# Nanobody mutations against a DUF2129 domain-containing protein

A tyrosine set among other tyrosines on a group of β-strands is the most distinctive residue of the site examined here. The target is a DUF2129 domain-containing protein from Staphylococcaceae, and the binder is a 119-residue nanobody.

Target sequence: MLEKRIGIYIYFKQNKFIRQLKRYGHLIYVNKEKKYLLLYIYESDLPQTIEALNALKYVNDVLVSEYPNIKREYGTENFEPKDYRVI

Starting nanobody: QVQLVESGGGLVQAGGSLRLSCAASGSISSANNMGWYRQAPGKQRELVAAIVGKSILLYADSVKGRFTISRDNAKNTVYLQMNSLKPGDTAVYYCNLEAFYYFDVADYWGQGTQVTVSS

Backbone model:
Amino acid sequence: MLEKRIGIYIYFKQNKFIRQLKRYGHLIYVNKEKKYLLLYIYESDLPQTIEALNALKYVNDVLVSEYPNIKREYGTENFEPKDYRVI
Amino acid sequence: QVQLVESGGGLVQAGGSLRLSCAASGSISSANNMGWYRQAPGKQRELVAAIVGKSILLYADSVKGRFTISRDNAKNTVYLQMNSLKPGDTAVYYCNLEAFYYFDVADYWGQGTQVTVSS
Repeated sequence: MLEKRIGIYIYFKQNKFIRQLKRYGHLIYVNKEKKYLLLYIYESDLPQTIEALNALKYVNDVLVSEYPNIKREYGTENFEPKDYRVI
Repeated sequence: QVQLVESGGGLVQAGGSLRLSCAASGSISSANNMGWYRQAPGKQRELVAAIVGKSILLYADSVKGRFTISRDNAKNTVYLQMNSLKPGDTAVYYCNLEAFYYFDVADYWGQGTQVTVSS
């Protein structure tokens, strides 16, 4: 039973929140100047982890790593309307 | 593997404007941050502005309201519009790209472009 891990990039408002955020997964990397960190989490934990992180007022954004083969929504699912960053 | 080419620096009088460009070439992860740092003689290099994640803009307090960062994804190019320039903005400006791969973050720097603001 091999469970895939997936990277998530968490962008936060202030560096003091790193301590709280690192508990959501396995901390890989922190950039204090650009206020983000990288966690690896099990893919099965992704939905609830993303929901929990997006509920935090000090989290600006959460991006899921493109590799390895990040599960993508296909078909008619809409992208957020962001000019020229996502097609 | 990734090359960054800055342009647009030069000499300008205080109150003037410059627009810096940084074109990225090579094989780049689509998950990346791009931005600008600067370093004046005898000072540490400092973050000026960055586009991180999909749409998060970061600015140093000293440039907020005067500088605007933008990105042209079709050209893999980031721009820094610098208005109301002050002598304190004199520095070498470096383009930076953080590319996110598997279990690694690759850090790329341009050669730098001189910005000189005369009083």

All structures and binding outcomes are computed, not measured. Numbering is sequential along each chain and follows no antibody scheme. Each step mutates the incumbent, the best nanobody so far, beginning with a design that has no reliable pose on the target.

## 1. Ala31→Asp and Tyr102→His

This pair, in CDR1 and CDR3, is predicted to roughly match the incumbent. Neither design docks convincingly, so contacts offer no explanation, and the starting sequence stays.

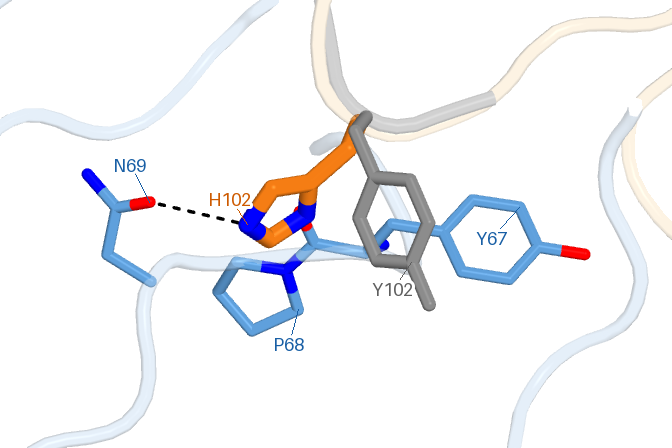
Tyr102→His is shown near target Tyr67, Pro68 and Asn69, with the old binder overlaid on the new pose, the old side chain gray, the new one orange and target residues blue. Each close-up shows one of several predicted models, with close polar atoms joined by dashes; the text goes by what most predictions agree on, which may be fewer bonds.

## 2. Ser55→Asp and Phe100→Tyr

Applied to the incumbent, these mutations are binding-neutral in the model. Adding a charge to CDR2 and a hydroxyl to CDR3 leaves the pose unresolved, and neither is kept.

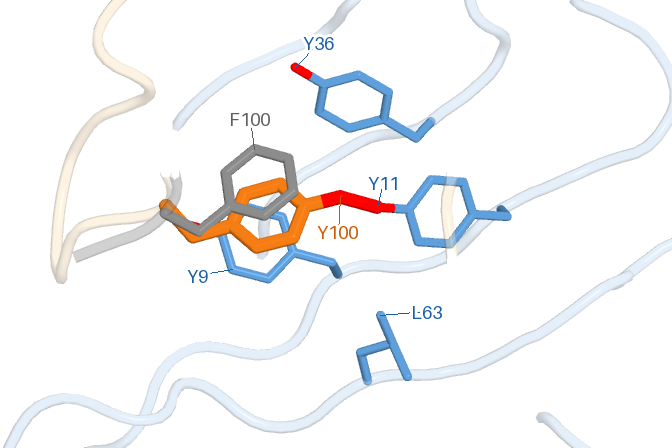
Phe100→Tyr is shown with target Tyr9, Tyr11, Tyr36 and Leu63.

## 3. Lys54→Arg

With Lys54→Arg in CDR2, the nanobody's predicted grip tightens. A credible pose emerges in which Arg54 forms a salt bridge and a backbone hydrogen bond with target Asp61 and lies against target Leu63. Both side chains are positive, so arginine's longer reach and flat guanidinium group probably matter beyond charge alone. This variant becomes the incumbent.

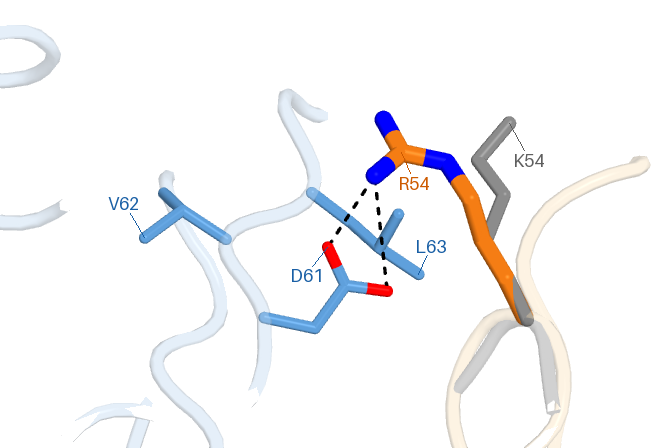
Lys54→Arg appears beside target Asp61, Val62 and Leu63.

## 4. Asp104→Leu

Predicted affinity is retained after Asp104→Leu in CDR3. The aspartate forms a salt bridge with target Arg72, whereas leucine only grazes target Tyr9, and binder Phe103 loses contact with target Tyr40. The salt bridge thus appears dispensable, but the incumbent stands.

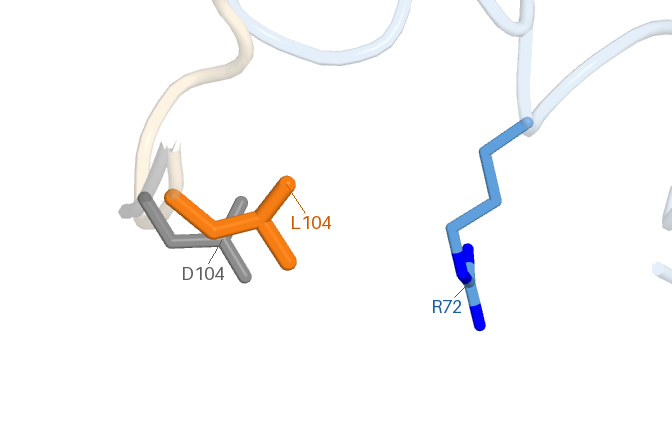
Asp104→Leu is drawn with target Arg72.

## 5. Ile56→Pro

Introducing Ile56→Pro into CDR2 lowers computed affinity. Isoleucine rests against target Tyr11 and Asn60, while the proline variant cannot be placed reliably. Proline may both remove that packing and distort the backbone, and Ile56 stays.

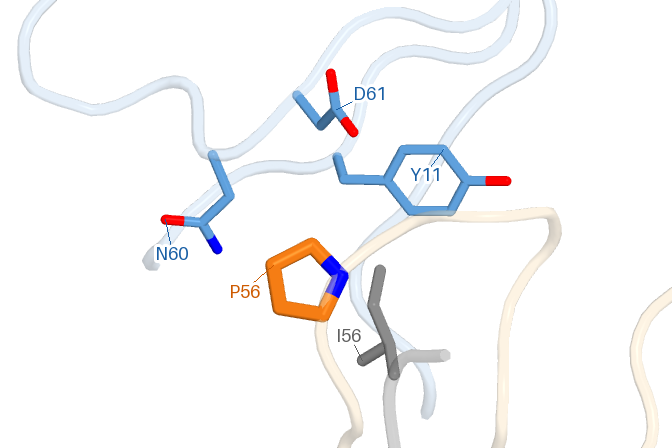
Ile56→Pro is shown near target Tyr11, Asn60 and Asp61.

## 6. Ser29→Asn

The CDR1 mutation Ser29→Asn performs about as well as the incumbent in the prediction. Serine only brushes target Glu66 and Ile70, and asparagine finds no lasting partner, which suggests that little is at stake here. The mutation is not adopted.

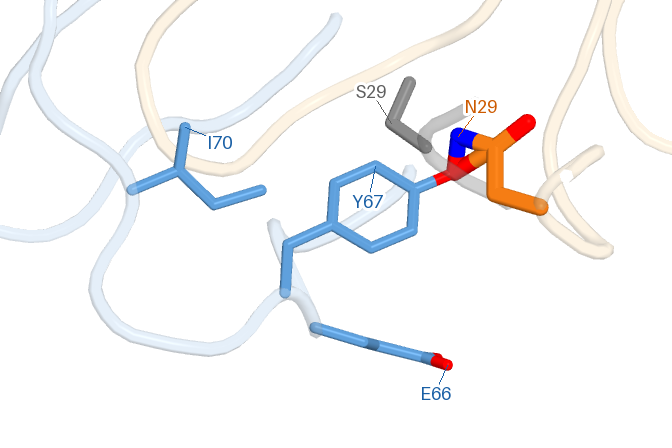
Ser29→Asn appears with target Glu66, Tyr67 and Ile70.

## 7. Phe100→Leu and Tyr101→Leu

Applied together, these CDR3 mutations strongly favor predicted binding. Leu100 keeps phenylalanine's contacts with target Tyr9 and Tyr36 but leaves Tyr11. Leu101 retains a backbone hydrogen bond to target Tyr9 while giving up tyrosine's packing against target Ile70 and Arg72.

The nanobody repositions, gaining a backbone hydrogen bond from its Asp104 to target Tyr9 and losing those from its Ser30 and Tyr102 to target Glu66 and Tyr40, respectively. Smaller side chains may let the loop settle better on the strands, although neither mutation can be credited alone. Both carry forward.

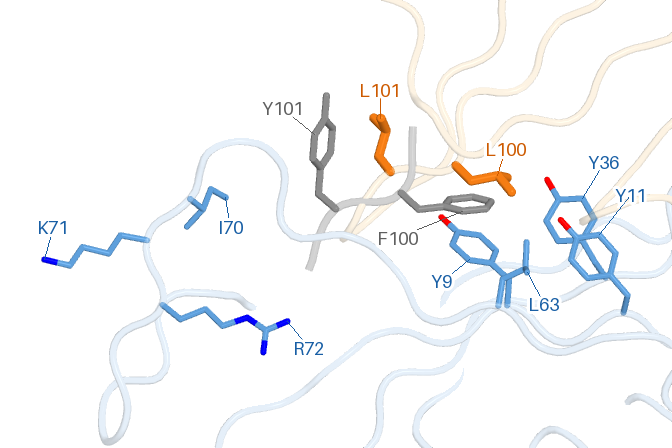
Phe100→Leu and Tyr101→Leu are shown among target Tyr9, Tyr11, Tyr36, Ile70 and Arg72.

## 8. Tyr102→Gly

The modelled grip of the Tyr102→Gly variant tightens. In CDR3, the tyrosine hydrogen-bonds to the backbone of target Arg5 and leans on target Ile6, Glu66 and Tyr67. Glycine instead makes a backbone hydrogen bond with target Tyr9, and binder Ala31 gains contact with target Ile87. Lacking a side chain, glycine plausibly lets the loop approach the strand more closely. It joins the incumbent.

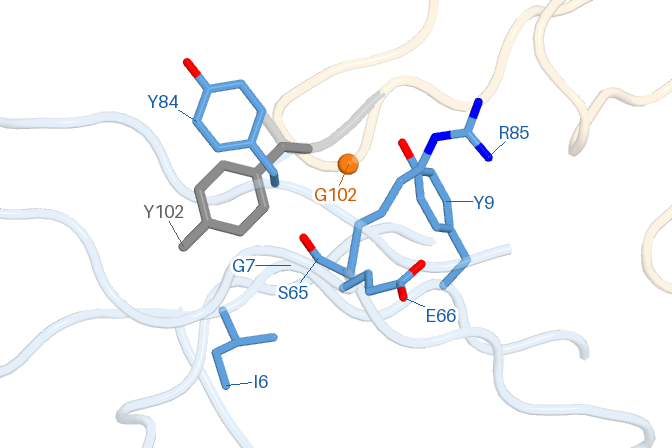
Tyr102→Gly is drawn with target Ile6, Gly7, Tyr9, Ser65 and Glu66.

## 9. Ser29→Asn and Leu101→Phe

Predicted affinity is diminished with this pair. Asn29 skims target Glu66, where serine had no stable contact, and Phe101 keeps leucine's backbone hydrogen bond to target Tyr9 while adding one to Ser65. The pose moves, and despite other new contacts, binder Ala31 and Val105 part from target Ile87 and Tyr9, respectively. Ser29→Asn was neutral on an earlier incumbent, so the ring at 101 is the likelier cause. Both mutations are dropped.

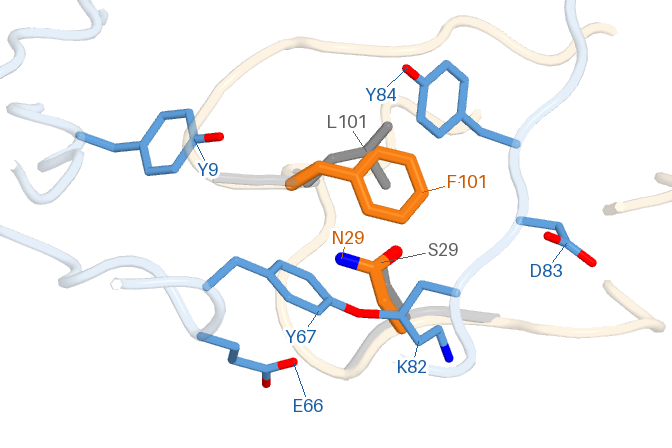
Ser29→Asn and Leu101→Phe appear with target Tyr9, Glu66, Tyr67 and Tyr84.

## 10. Asn33→Ser

Introducing Asn33→Ser into CDR1 sharply lowers expected affinity. Asparagine hydrogen-bonds to target Tyr11, whereas the shorter serine bonds to target Lys34. Binder Asn32 takes over the Tyr11 bond in an altered pose, but the losses include the backbone bond between binder Arg54 and target Asp61. Asn33 seems to hold the loops in register and is retained.

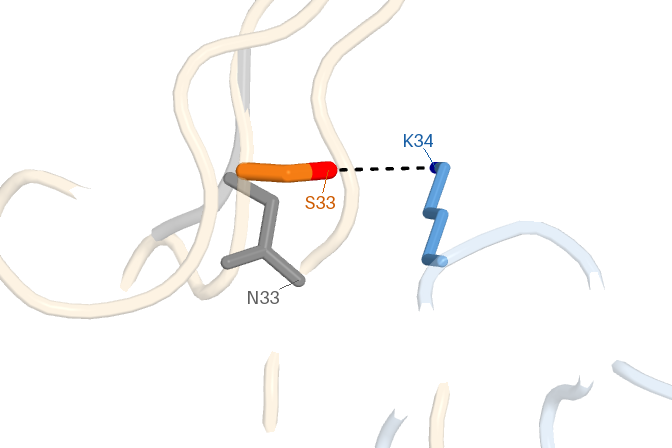
Asn33→Ser is shown beside target Lys34.

## 11. Glu98→Leu

The CDR3 mutation Glu98→Leu is predicted to underperform the incumbent by a wide margin. Glutamate forms a salt bridge with target Lys34 and hydrogen bonds with target Asn31 and Tyr36. Leucine can make none of these, which probably explains why the variant lacks a dependable pose. Glu98 stays.

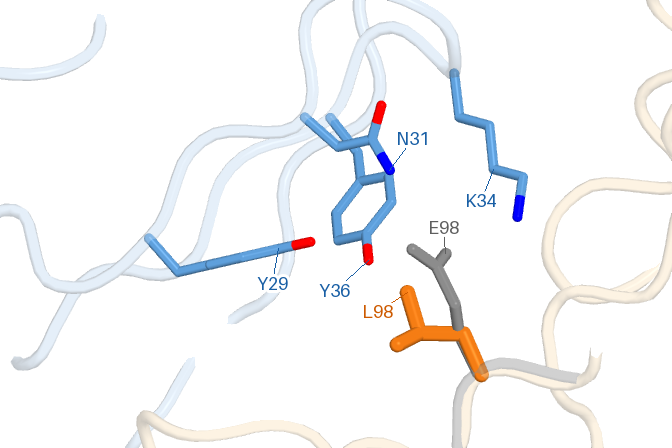
Glu98→Leu is overlaid on the earlier pose, with target Tyr29, Asn31, Lys34 and Tyr36.

## 12. Ser29→Pro and Ala31→Ile

Applied to the incumbent, this CDR1 pair favors computed binding. Ile31 lies against target Tyr9 and Leu63, replacing alanine's contact with target Ile87, while position 29 has no persistent partner before or after. As the pose adjusts, binder Ser30 hydrogen-bonds to target Glu66 and binder Tyr37 meets target Glu33, although binder Arg54 loses its backbone bond to target Asp61.

Isoleucine may cover a hydrophobic patch and proline may stiffen the loop, but their contributions are not separated. Both carry forward.

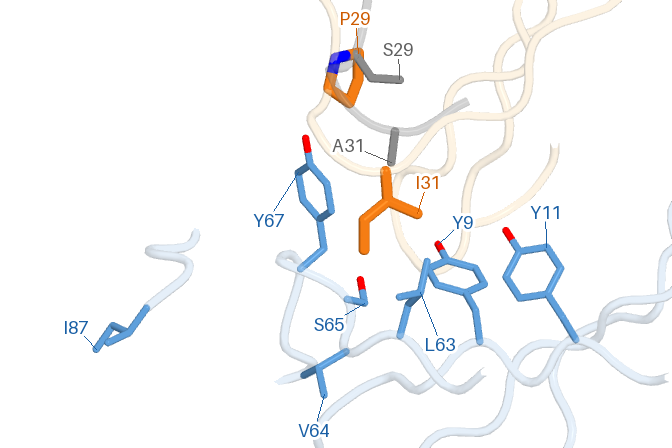
Ser29→Pro and Ala31→Ile are drawn with target Tyr9, Tyr11, Leu63, Tyr67 and Ile87.

## 13. Asn33→Thr and Arg54→Lys

The predicted grip of this variant loosens greatly. In a changed pose, Thr33 touches target Lys34 and lacks asparagine's hydrogen bond to target Tyr11. Lys54 still meets target Leu63 but lacks arginine's salt bridge to target Asp61. Steps 3 and 10 suggest that either mutation could contribute, and neither is kept.

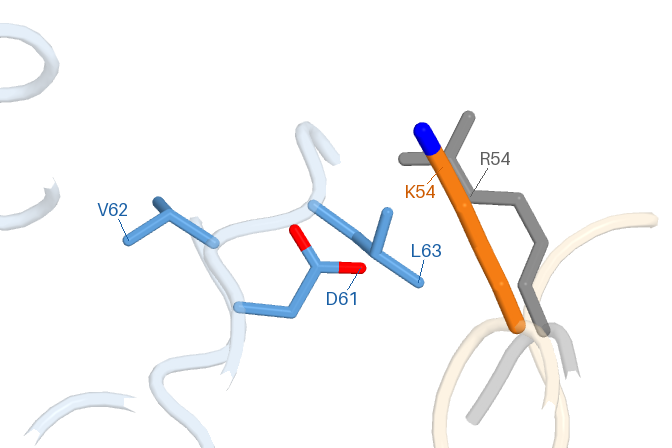
Arg54→Lys is shown with target Asp61, Val62 and Leu63.

## 14. Phe103→Tyr

Computed affinity is essentially retained with Phe103→Tyr in CDR3. Either ring sits against target Ile28, Tyr40 and Asn69, and tyrosine adds a hydrogen bond to that asparagine. The bond may merely repay the cost of taking a hydroxyl out of water. Phe103 remains.

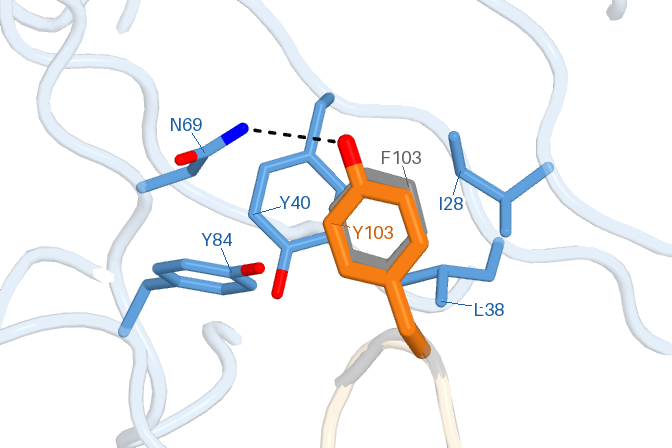
Phe103→Tyr appears among target Ile28, Leu38, Tyr40 and Asn69.

## 15. Leu100→Phe and Leu101→Tyr

Reintroducing these starting residues lowers predicted affinity. The rings meet the same target residues as the leucines: Tyr9 and Tyr36 from position 100, and Tyr67 from position 101. Binder Phe103 even gains contact with target Ile6 and Gly7, so the contacts do not explain the decline. The direction agrees with step 7, and the leucines stay.

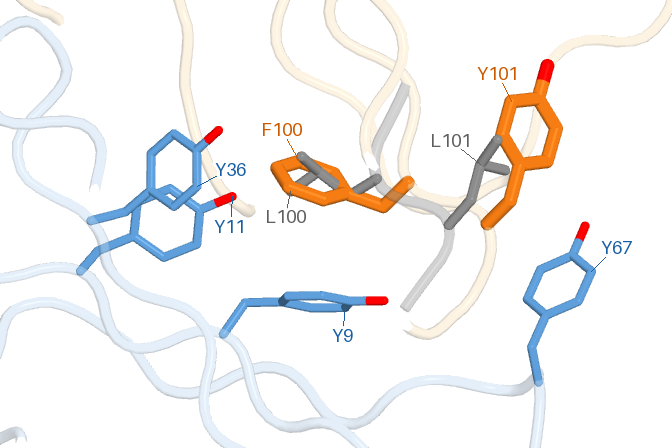
Leu100→Phe and Leu101→Tyr are shown with target Tyr9, Tyr11, Tyr36 and Tyr67.

## 16. Leu100→Val

Leu100→Val falls far short of the incumbent in the model. Valine stays against target Tyr9 and adds a backbone hydrogen bond to it, but trades target Tyr36 for Leu38. The nanobody shifts, and its Leu101 leaves target Tyr67. A shorter, β-branched side chain may be unable to span target Tyr9 and Tyr36 as leucine and phenylalanine do. The mutation is discarded.

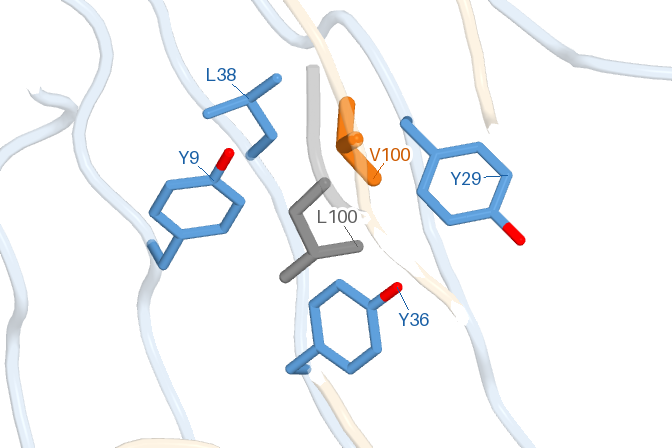
Leu100→Val is drawn with target Tyr9, Tyr29, Tyr36 and Leu38.

## The resulting design and what the target favors

The best design comes from step 12 and carries Ser29→Pro, Ala31→Ile, Lys54→Arg, Phe100→Leu, Tyr101→Leu and Tyr102→Gly. Its interface is modelled with confidence, and it is predicted to bind far better than the starting nanobody.

Final nanobody: QVQLVESGGGLVQAGGSLRLSCAASGSIPSINNMGWYRQAPGKQRELVAAIVGRSILLYADSVKGRFTISRDNAKNTVYLQMNSLKPGDTAVYYCNLEALLGFDVADYWGQGTQVTVSS

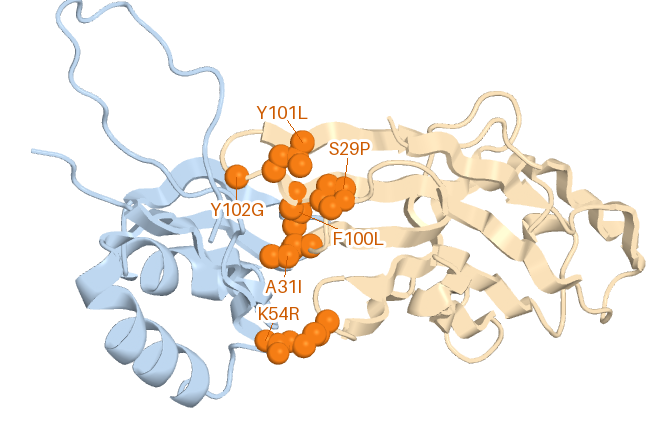
The whole final complex shows the target in pale blue, the binder in pale orange and side chains that differ from the start as orange spheres.

The predictions favor medium-sized aliphatic side chains against the target's tyrosines. Binder Leu100 spans target Tyr9 and Tyr36, binder Leu101 meets target Tyr67, and binder Ile31 covers target Tyr9 and Leu63, although these arrived in paired mutations. Glycine suits binder position 102, with its backbone bond to target Tyr9. Binder Ile56 supplies packing against target Tyr11, and either phenylalanine or tyrosine serves at 103.

The predictions also favor specific polar anchors on the binder: Asn33 for target Tyr11, Arg54 for target Asp61, and Glu98 for target Asn31, Lys34 and Tyr36. They disfavor serine at binder position 33, lysine at 54, proline at 56, leucine at 98, valine at 100, and aromatic rings together at 100 and 101. Even conservative replacements can be costly in these models, and an added hydrogen bond does not by itself improve predicted binding.